Interviewer: The target is a DUF4399 domain-containing protein: MLSNLRNTLLKCTAAVLLCTTYGQAIALEPSKAATNAEVFFIEPKNGAEITGPVTIKFGIKNMTVIPAGVQHPYSGHHHLLIDVDKLPDLKSPIPADANHRHFGKGQTEATLELEPGEHTLQLLLGDHFHIPHDKPVLSEKITITVKAKPAAAAK

The starting binder is a nanobody: QVQLQESGGGLVQPGSSLRLSCAASGFDFKFYNMAWVRQAPGKGPEWVSSISGEDGLAWYATSVKGRFSISRDNPSKTLYLQMNSLRPEDSAVYYCARSSTFGGLSGIDYRGQGTQVTVSS

Folding the sequences together gives this model.
């Protein structure tokens, strides 16, 4: 009577998943501008009087012009504010309408047909989603006077 | 005065394709984002797709992505919607719309009278 010692191998099947995550979701941050980033009008100059179509040449310093939809550090594309008294919300995409023109192919100049009279112009750089940078890259506002082009038929 | 005129709607069977067009006038078309919005009977408006002005970047609602393609021709001031693999749930009045934003219903200021698309199952 009585067999010897039972060797009971207890199988521990407790799967304790210890998930230690060192990564946190990075909060979405605005695109960064270089410390000395600038946009400015090469042409026209403040106070210019222009007959007919207005040629605008966009200057940039310490930022790179690239097409909209392409993300790259310290880069963006030009937006032109025409007769805009109050800046748009600088944390949202810049509007796209007759008063907020964007040059999403990376253009550095444009020719505009503006009605005769005084107009204000201002440049604002947008990132790949058309959103201004953390420190907005914004030009001085300039004022120009547009004079009517003489009526002439294309020949 | 802003005018938007849609065309190309019709009655089709499931799996068919249609191409909608929208003729725009009265504004500088190339500087505005454009959108397609649809409205089924008894439902609110639904944003379908948008396309940016000069750079032609496109956005789609998840319900149509991969089946619909938005395009524009700025010289002719025309907006297009190519609708492939149509389903009964795509049945709606489709509106061409002008937008100041980059997707969704926010920023739409003008729309056309619409064109009916009916997908009969």
């Amino acid at each position: 009577m009585l067999s010897n010692l039972r060797n009971t191998l207890l199988k521990c099947t407790a799967a304790v998943l210890l998930c230690t995550t060192y990564g946190q979701a990075i909060a979405l941050e605005p695109s960064k501008a270089a410390t000395n980033a600038e946009v400015f009008f090469i042409e026209p100059k403040n106070g210019a009087e222009i007959t007919g179509p207005v040629t605008i040449k966009f200057g940039i310093k310490n930022m790179t012009v690239i097409p909209a939809g392409v993300q790259h550090p310290y880069s963006g594309h030009h937006h032109l504010l025409i007769d805009v008294d109050k800046l748009p919300d600088l944390k949202s995409p810049i509007p796209a309408d007759a008063n907020h023109r964007h040059f999403g192919k990376g253009q550095t100049e444009a020719t505009l047909e503006l009605e005769p009279g005084e107009h204000t112009l201002q440049l604002l750089l947008g990132d790949h989603f058309h959103i201004p940078h953390d420190k907005p890259v914004l030009s001085e506002k300039i004022t120009i006077t547009v004079k009517a082009k003489p009526a002439a038929a294309a020949k | 005065q802003v005018q938007l005129q849609e065309s190309g709607g019709g009655l089709v069977q499931p799996g068919s394709s249609l191409r909608l067009s929208c003729a725009a006038s009265g504004f500088d078309f190339k500087f505005y984002n454009m959108a397609w919005v649809r409205q089924a009977p008894g439902k609110g408006p639904e944003w379908v797709s948008s396309i940016s002005g000069e750079d032609g970047l496109a956005w789609y609602a998840t319900s149509v992505k991969g089946r619909f393609s938005i395009s524009r021709d700025n010289p002719s001031k025309t907006l297009y919607l190519q609708m492939n693999s149509l389903r009964p749930e795509d049945s709606a009045v489709y509106y061409c719309a002008r937008s100041s934003t980059f997707g969704g219903l926010s920023g739409i200021d003008y729309r056309g009278q619409g064109t009916q698309v009916t997908v009969s199952s």

Where do they meet?

Designer: Mostly on target loops, plus a strand bearing Arg101 and His102. Numbering is sequential along each chain. In the binder's CDR1, Phe31 rests on target Arg101 and Tyr32 on target Asp97. CDR2's Asp55 meets target Lys105. In CDR3, Ser100 shares a backbone hydrogen bond with target Ala96, and Phe102 lies against target Ala96 and His130. All structures and binding effects here are computed, not measured, and may be mistaken.

Interviewer: Is Ser52→Asp, in CDR2, an upgrade over the starting design?

Designer: Yes, it's a large predicted upgrade. Serine only grazes target His102, whereas aspartate sits against it and forms a hydrogen bond, probably because its carboxylate reaches further. This becomes the reference, the best design so far, on which each step builds until it is beaten.

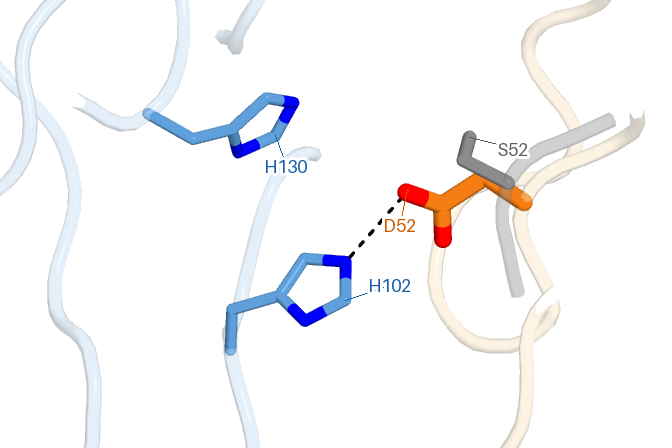
Ser52→Asp, with the old side chain gray, the new one orange, and target His102 and His130 blue. In every panel, a dashed line is a polar contact in that particular model; the text counts only contacts that most of the models share.

Interviewer: With Phe31→Tyr and Glu54→Asp, does the binder still hold on as well?

Designer: Yes, and it's predicted to hold better. Tyr31 keeps the packing against target Ala98 and Arg101, adding hydrogen bonds to target Arg101 and, backbone to backbone, Asp97. In CDR2, Asp54 stays against target His102 and gains hydrogen bonds to the target's Gln107 and Gly104 backbone. I can't divide the credit, but both join Asp52 in the reference.

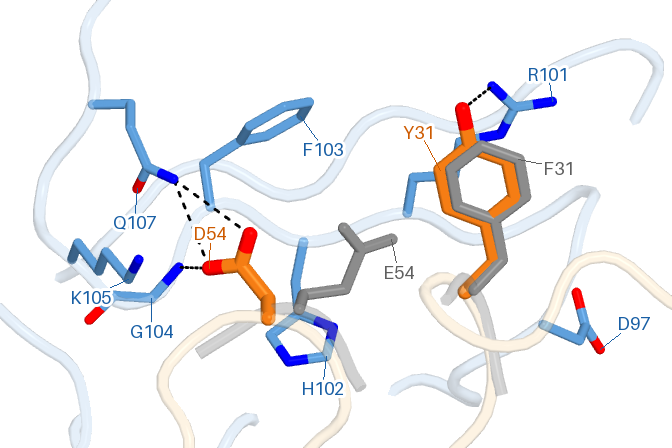
Phe31→Tyr and Glu54→Asp, with target Asp97, Arg101, His102, Gly104 and Gln107.

Interviewer: Are Leu57→Ile and Ser100→Gly tolerated without loss of affinity?

Designer: No, predicted affinity falls. CDR2's position 57 still touches target Ala68, and glycine keeps the backbone bond to target Ala96, so the contacts don't explain it.

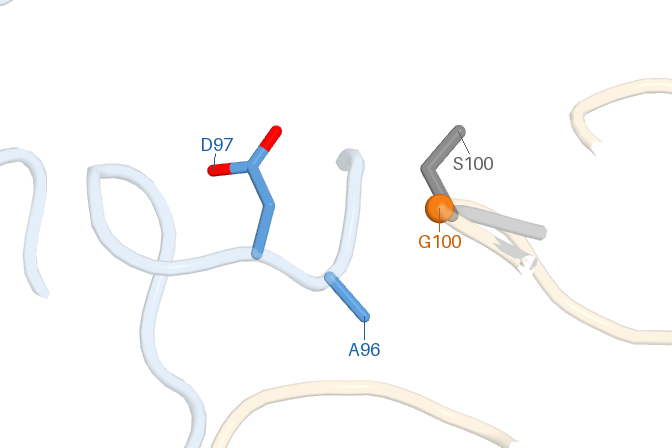
Ser100→Gly, with target Ala96 and Asp97.

Interviewer: Can you tell me whether Tyr31→Ile with Asp54→Ile damages the interface?

Designer: Yes, modelled binding suffers badly. Both isoleucines touch the target, but the hydrogen bonds to its Asp97, Arg101, Gly104 and Gln107 disappear. Hydrocarbon seems a poor substitute on this polar surface.

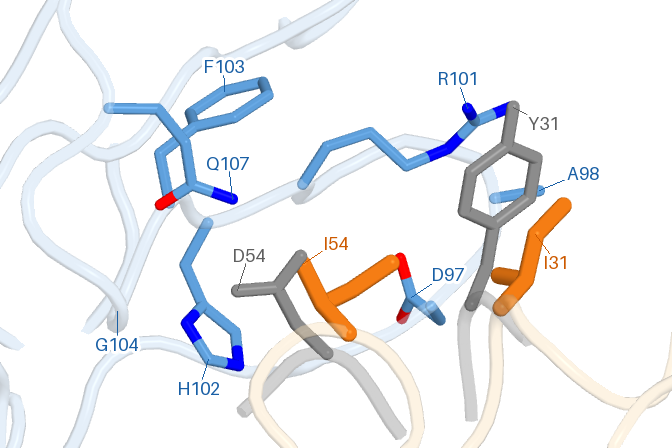
Tyr31→Ile and Asp54→Ile, with target Asp97, Arg101, His102, Gly104 and Gln107.

Interviewer: Is Ser100→Leu an upgrade over the reference?

Designer: No, it's a steep predicted downgrade. The backbone bond to target Ala96 survives, leaving no obvious cause. Perhaps a greasy side chain is unwelcome beside target Asp97.

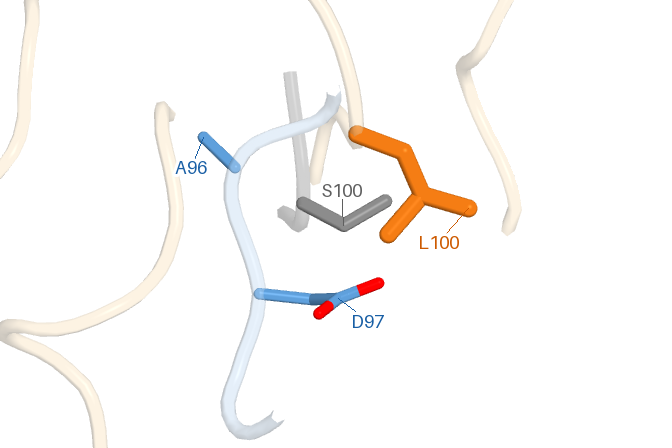
Ser100→Leu, with target Ala96 and Asp97.

Interviewer: Does the Phe102→Met variant hold on as well as before?

Designer: No, it's expected to hold less well. The reference's ring touches target Pro93, Ala96, His102 and His130. Methionine keeps only Pro93 of those and picks up target Phe129. Binder Asp52 also stops packing against target His102. Binder Asp52 and Asp55 gain hydrogen bonds to target His130, but these apparently can't replace a broad aromatic face.

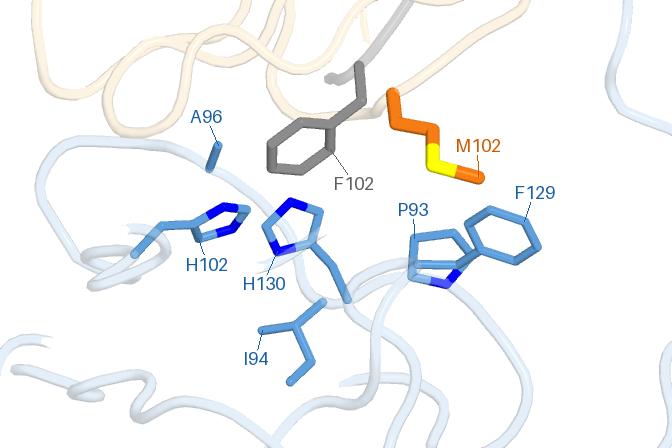
Phe102→Met, with target Pro93, Ala96, His102, Phe129 and His130.

Interviewer: Is Asn33→Ile, in CDR1, tolerated without loss of affinity?

Designer: No, affinity is predicted to drop. Asparagine only brushes target Ala96 and His102, while isoleucine settles against that alanine. Closer contact doesn't account for the loss.

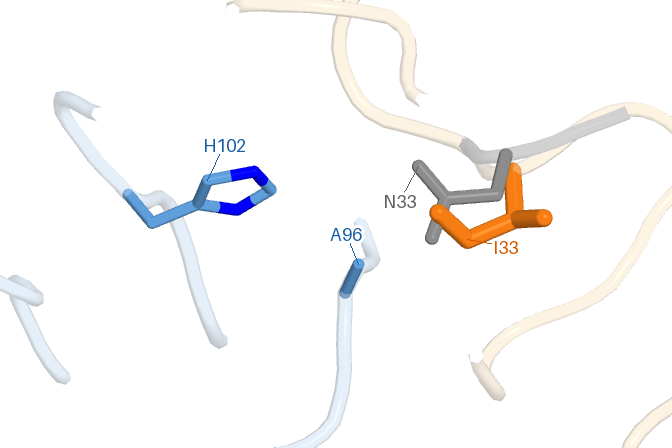
Asn33→Ile, with target Ala96 and His102.

Interviewer: Does Tyr31→Asn damage the interface?

Designer: Yes, computed binding suffers greatly. Asparagine keeps the backbone bond to target Asp97 and still touches target Arg101, but loses the hydrogen bond to that arginine and the contact with target Ala98. Polarity without tyrosine's ring and reach seems insufficient.

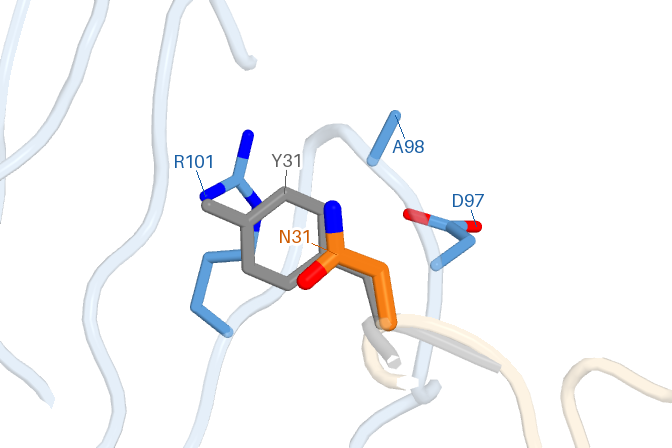
Tyr31→Asn, with target Asp97, Ala98 and Arg101.

Interviewer: Is Asn33→Asp with Phe102→Leu an upgrade?

Designer: No, it's a major downgrade in the prediction. Asp33 leans on target Ala96 and binder Trp59 gains contact with target Phe129, but Leu102 merely skims target His130, and binder Asp52 loses its packing against target His102. The missing ring plausibly contributes, though this step doesn't isolate it.

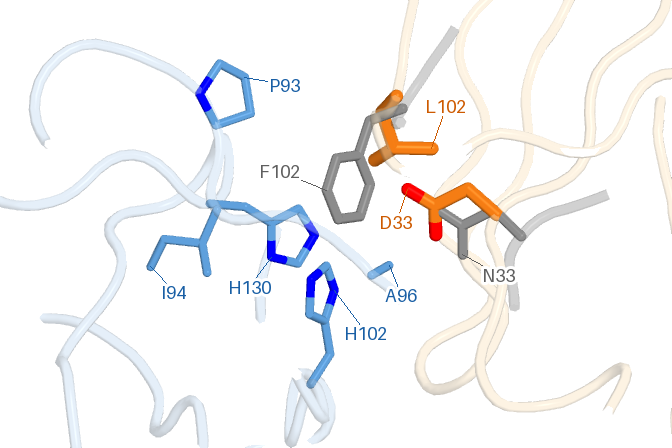
Asn33→Asp and Phe102→Leu, with target Pro93, Ala96, His102 and His130.

Interviewer: Does the Ser100→Arg variant still hold onto the target as well?

Designer: Yes, about as well, by prediction. Arginine keeps the backbone bond to target Ala96 and adds packing and a salt bridge with target Asp97, while binder Leu57 leaves target Ala68. Gain and loss may cancel. The reference keeps serine.

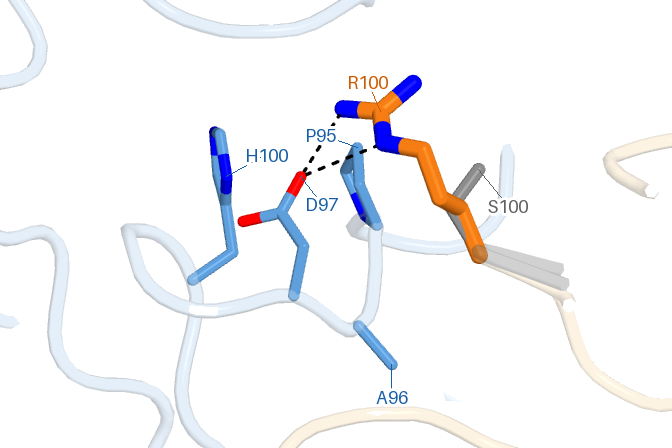
Ser100→Arg, with target Pro95, Ala96, Asp97 and His100.

Interviewer: Are Tyr32→His and Leu57→Glu tolerated without loss of affinity?

Designer: No, predicted affinity falls sharply. In the reference, Tyr32 lies against target Asp97 and Leu57 against target Ala68. The variant can't be placed reliably on the target, so its contacts are unknown and neither replacement can be singled out.

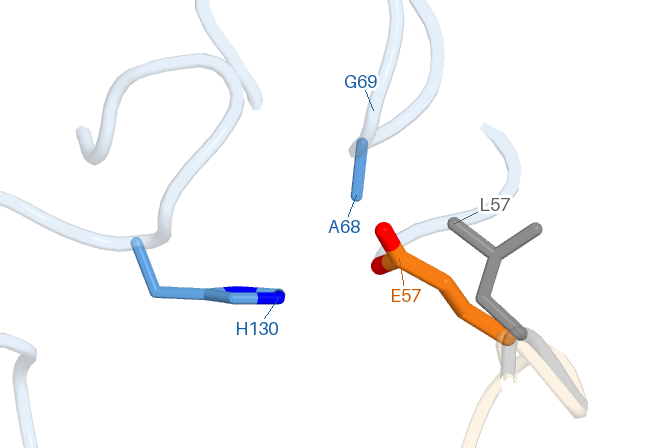
Leu57→Glu, with the variant laid onto the reference's pose beside target Ala68, Gly69 and His130.

Interviewer: Would Asn33→Phe with Asp52→Leu damage the interface?

Designer: Yes, binding is expected to suffer severely. Again the binding position is uncertain. Leucine's side chain can't reproduce Asp52's hydrogen bond to target His102, and phenylalanine might crowd a spot where asparagine hardly touches, but those explanations are inferences.

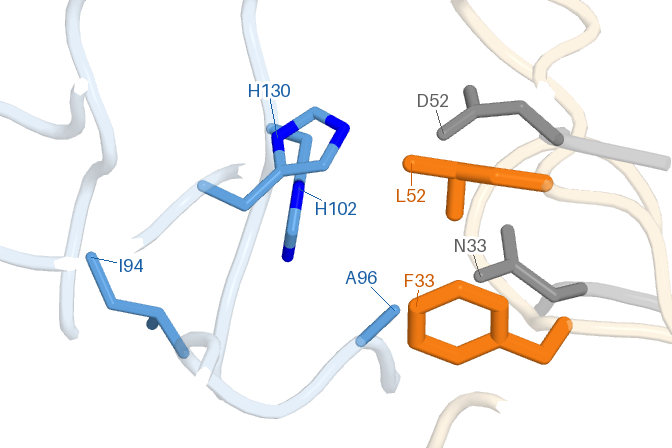
Asn33→Phe and Asp52→Leu, with target Ile94, Ala96, His102 and His130.

Interviewer: Is Asp55→Phe an upgrade over the reference?

Designer: No, it's a large modelled downgrade. The reference's aspartate rests on target Gly104, and phenylalanine additionally reaches target Pro67 and Lys105. The extra contact may not repay the removal of a negative charge near that lysine.

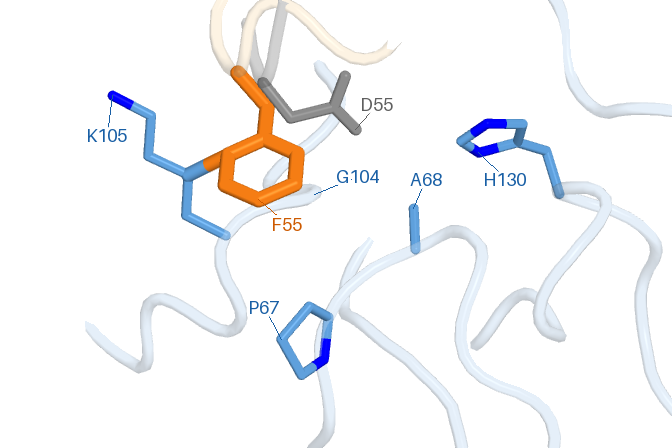
Asp55→Phe, with target Pro67, Gly104 and Lys105.

Interviewer: Does the Ser100→Lys variant hold on as well as the reference?

Designer: No, its predicted hold is weaker. Like arginine, lysine keeps the backbone bond to target Ala96 and adds packing and a salt bridge with target Asp97. The contacts leave the loss unexplained, though neither bridge brings a net gain.

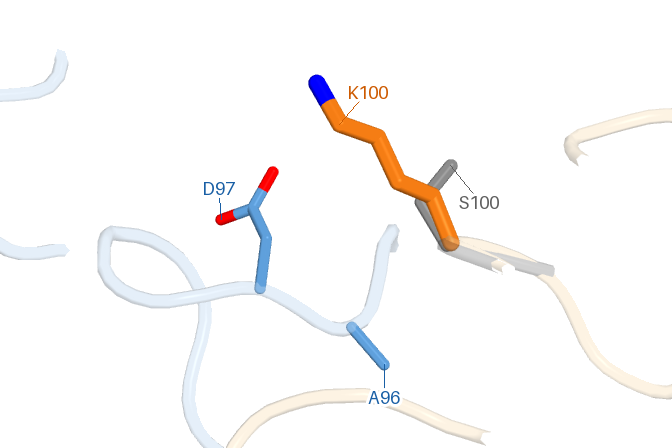
Ser100→Lys, with target Ala96 and Asp97.

Interviewer: Are Asp54→Ser and Leu57→Phe tolerated without loss of affinity?

Designer: No, computed affinity drops a long way. Ser54 hydrogen-bonds to the target backbone at His102 and Gly104 but loses target Gln107. Phe57 trades target Ala68 for Phe129, and binder Asp52 no longer nestles against target His102. Either replacement could be responsible.

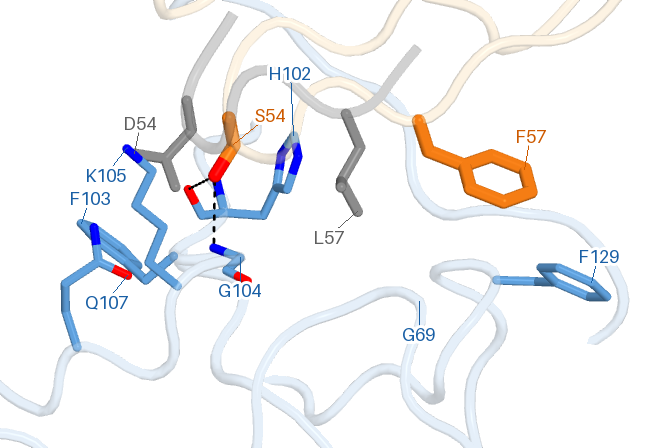
Asp54→Ser and Leu57→Phe, with target His102, Gly104, Gln107 and Phe129.

Interviewer: Can you tell me whether Asp55→Ser damages the interface?

Designer: Yes, predicted binding suffers. Serine still touches target Gly104, and binder Asp54 even gains a hydrogen bond to the backbone of target Lys105. Since serine and phenylalanine both fall short here, I suspect aspartate's charge matters.

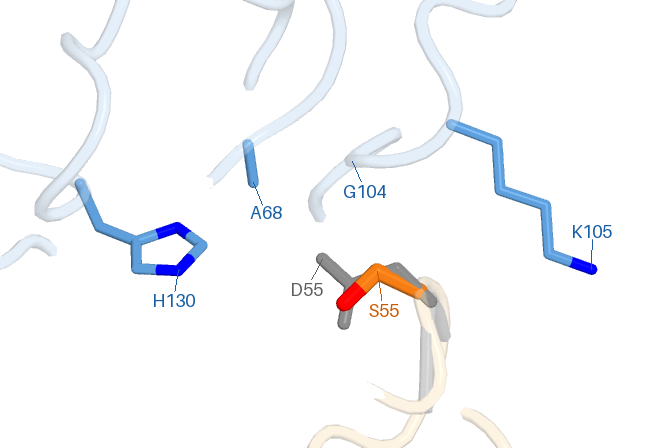
Asp55→Ser, with target Ala68, Gly104, Lys105 and His130.

Interviewer: Which design comes out best overall?

Designer: The one carrying Ser52→Asp, Phe31→Tyr and Glu54→Asp: QVQLQESGGGLVQPGSSLRLSCAASGFDFKYYNMAWVRQAPGKGPEWVSSIDGDDGLAWYATSVKGRFSISRDNPSKTLYLQMNSLRPEDSAVYYCARSSTFGGLSGIDYRGQGTQVTVSS

It is predicted to bind far better than the start, with moderate confidence in the modelled interface.

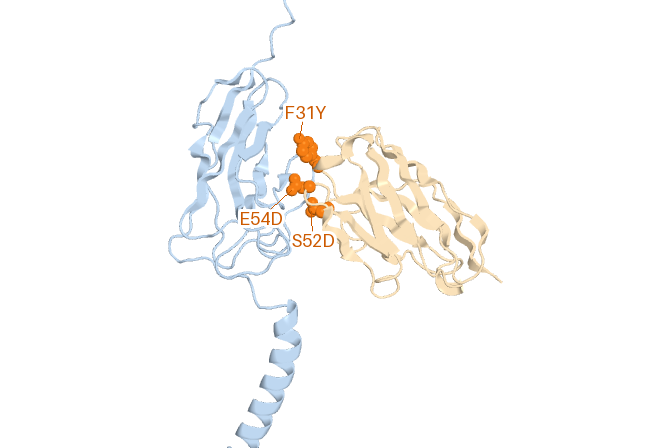
The final complex, with the target pale blue, the binder pale orange and the side chains that differ from the start as orange spheres.

Interviewer: So what does this target want from a binder?

Designer: The predictions favor short acidic side chains in CDR2 and aromatic rings in CDR1 and CDR3. Asp52, bonding to target His102, is the clearest single gain. Asp54 bonds to target Gly104 and Gln107, and Asp55 seems to supply useful charge. Tyr31 combines packing and hydrogen bonding at target Arg101, while Phe102 spans target Pro93, Ala96, His102 and His130.

At binder position 100, serine suffices for the backbone bond to target Ala96, and arginine does about as well. The predictions also favor keeping binder Asn33, Tyr32 and Leu57, although the last two are only ever changed alongside another residue. They discourage removing the rings at binder positions 31 and 102, or putting hydrophobic bulk at 33, 55 and 100, and possibly 52 and 54, even where it adds contact.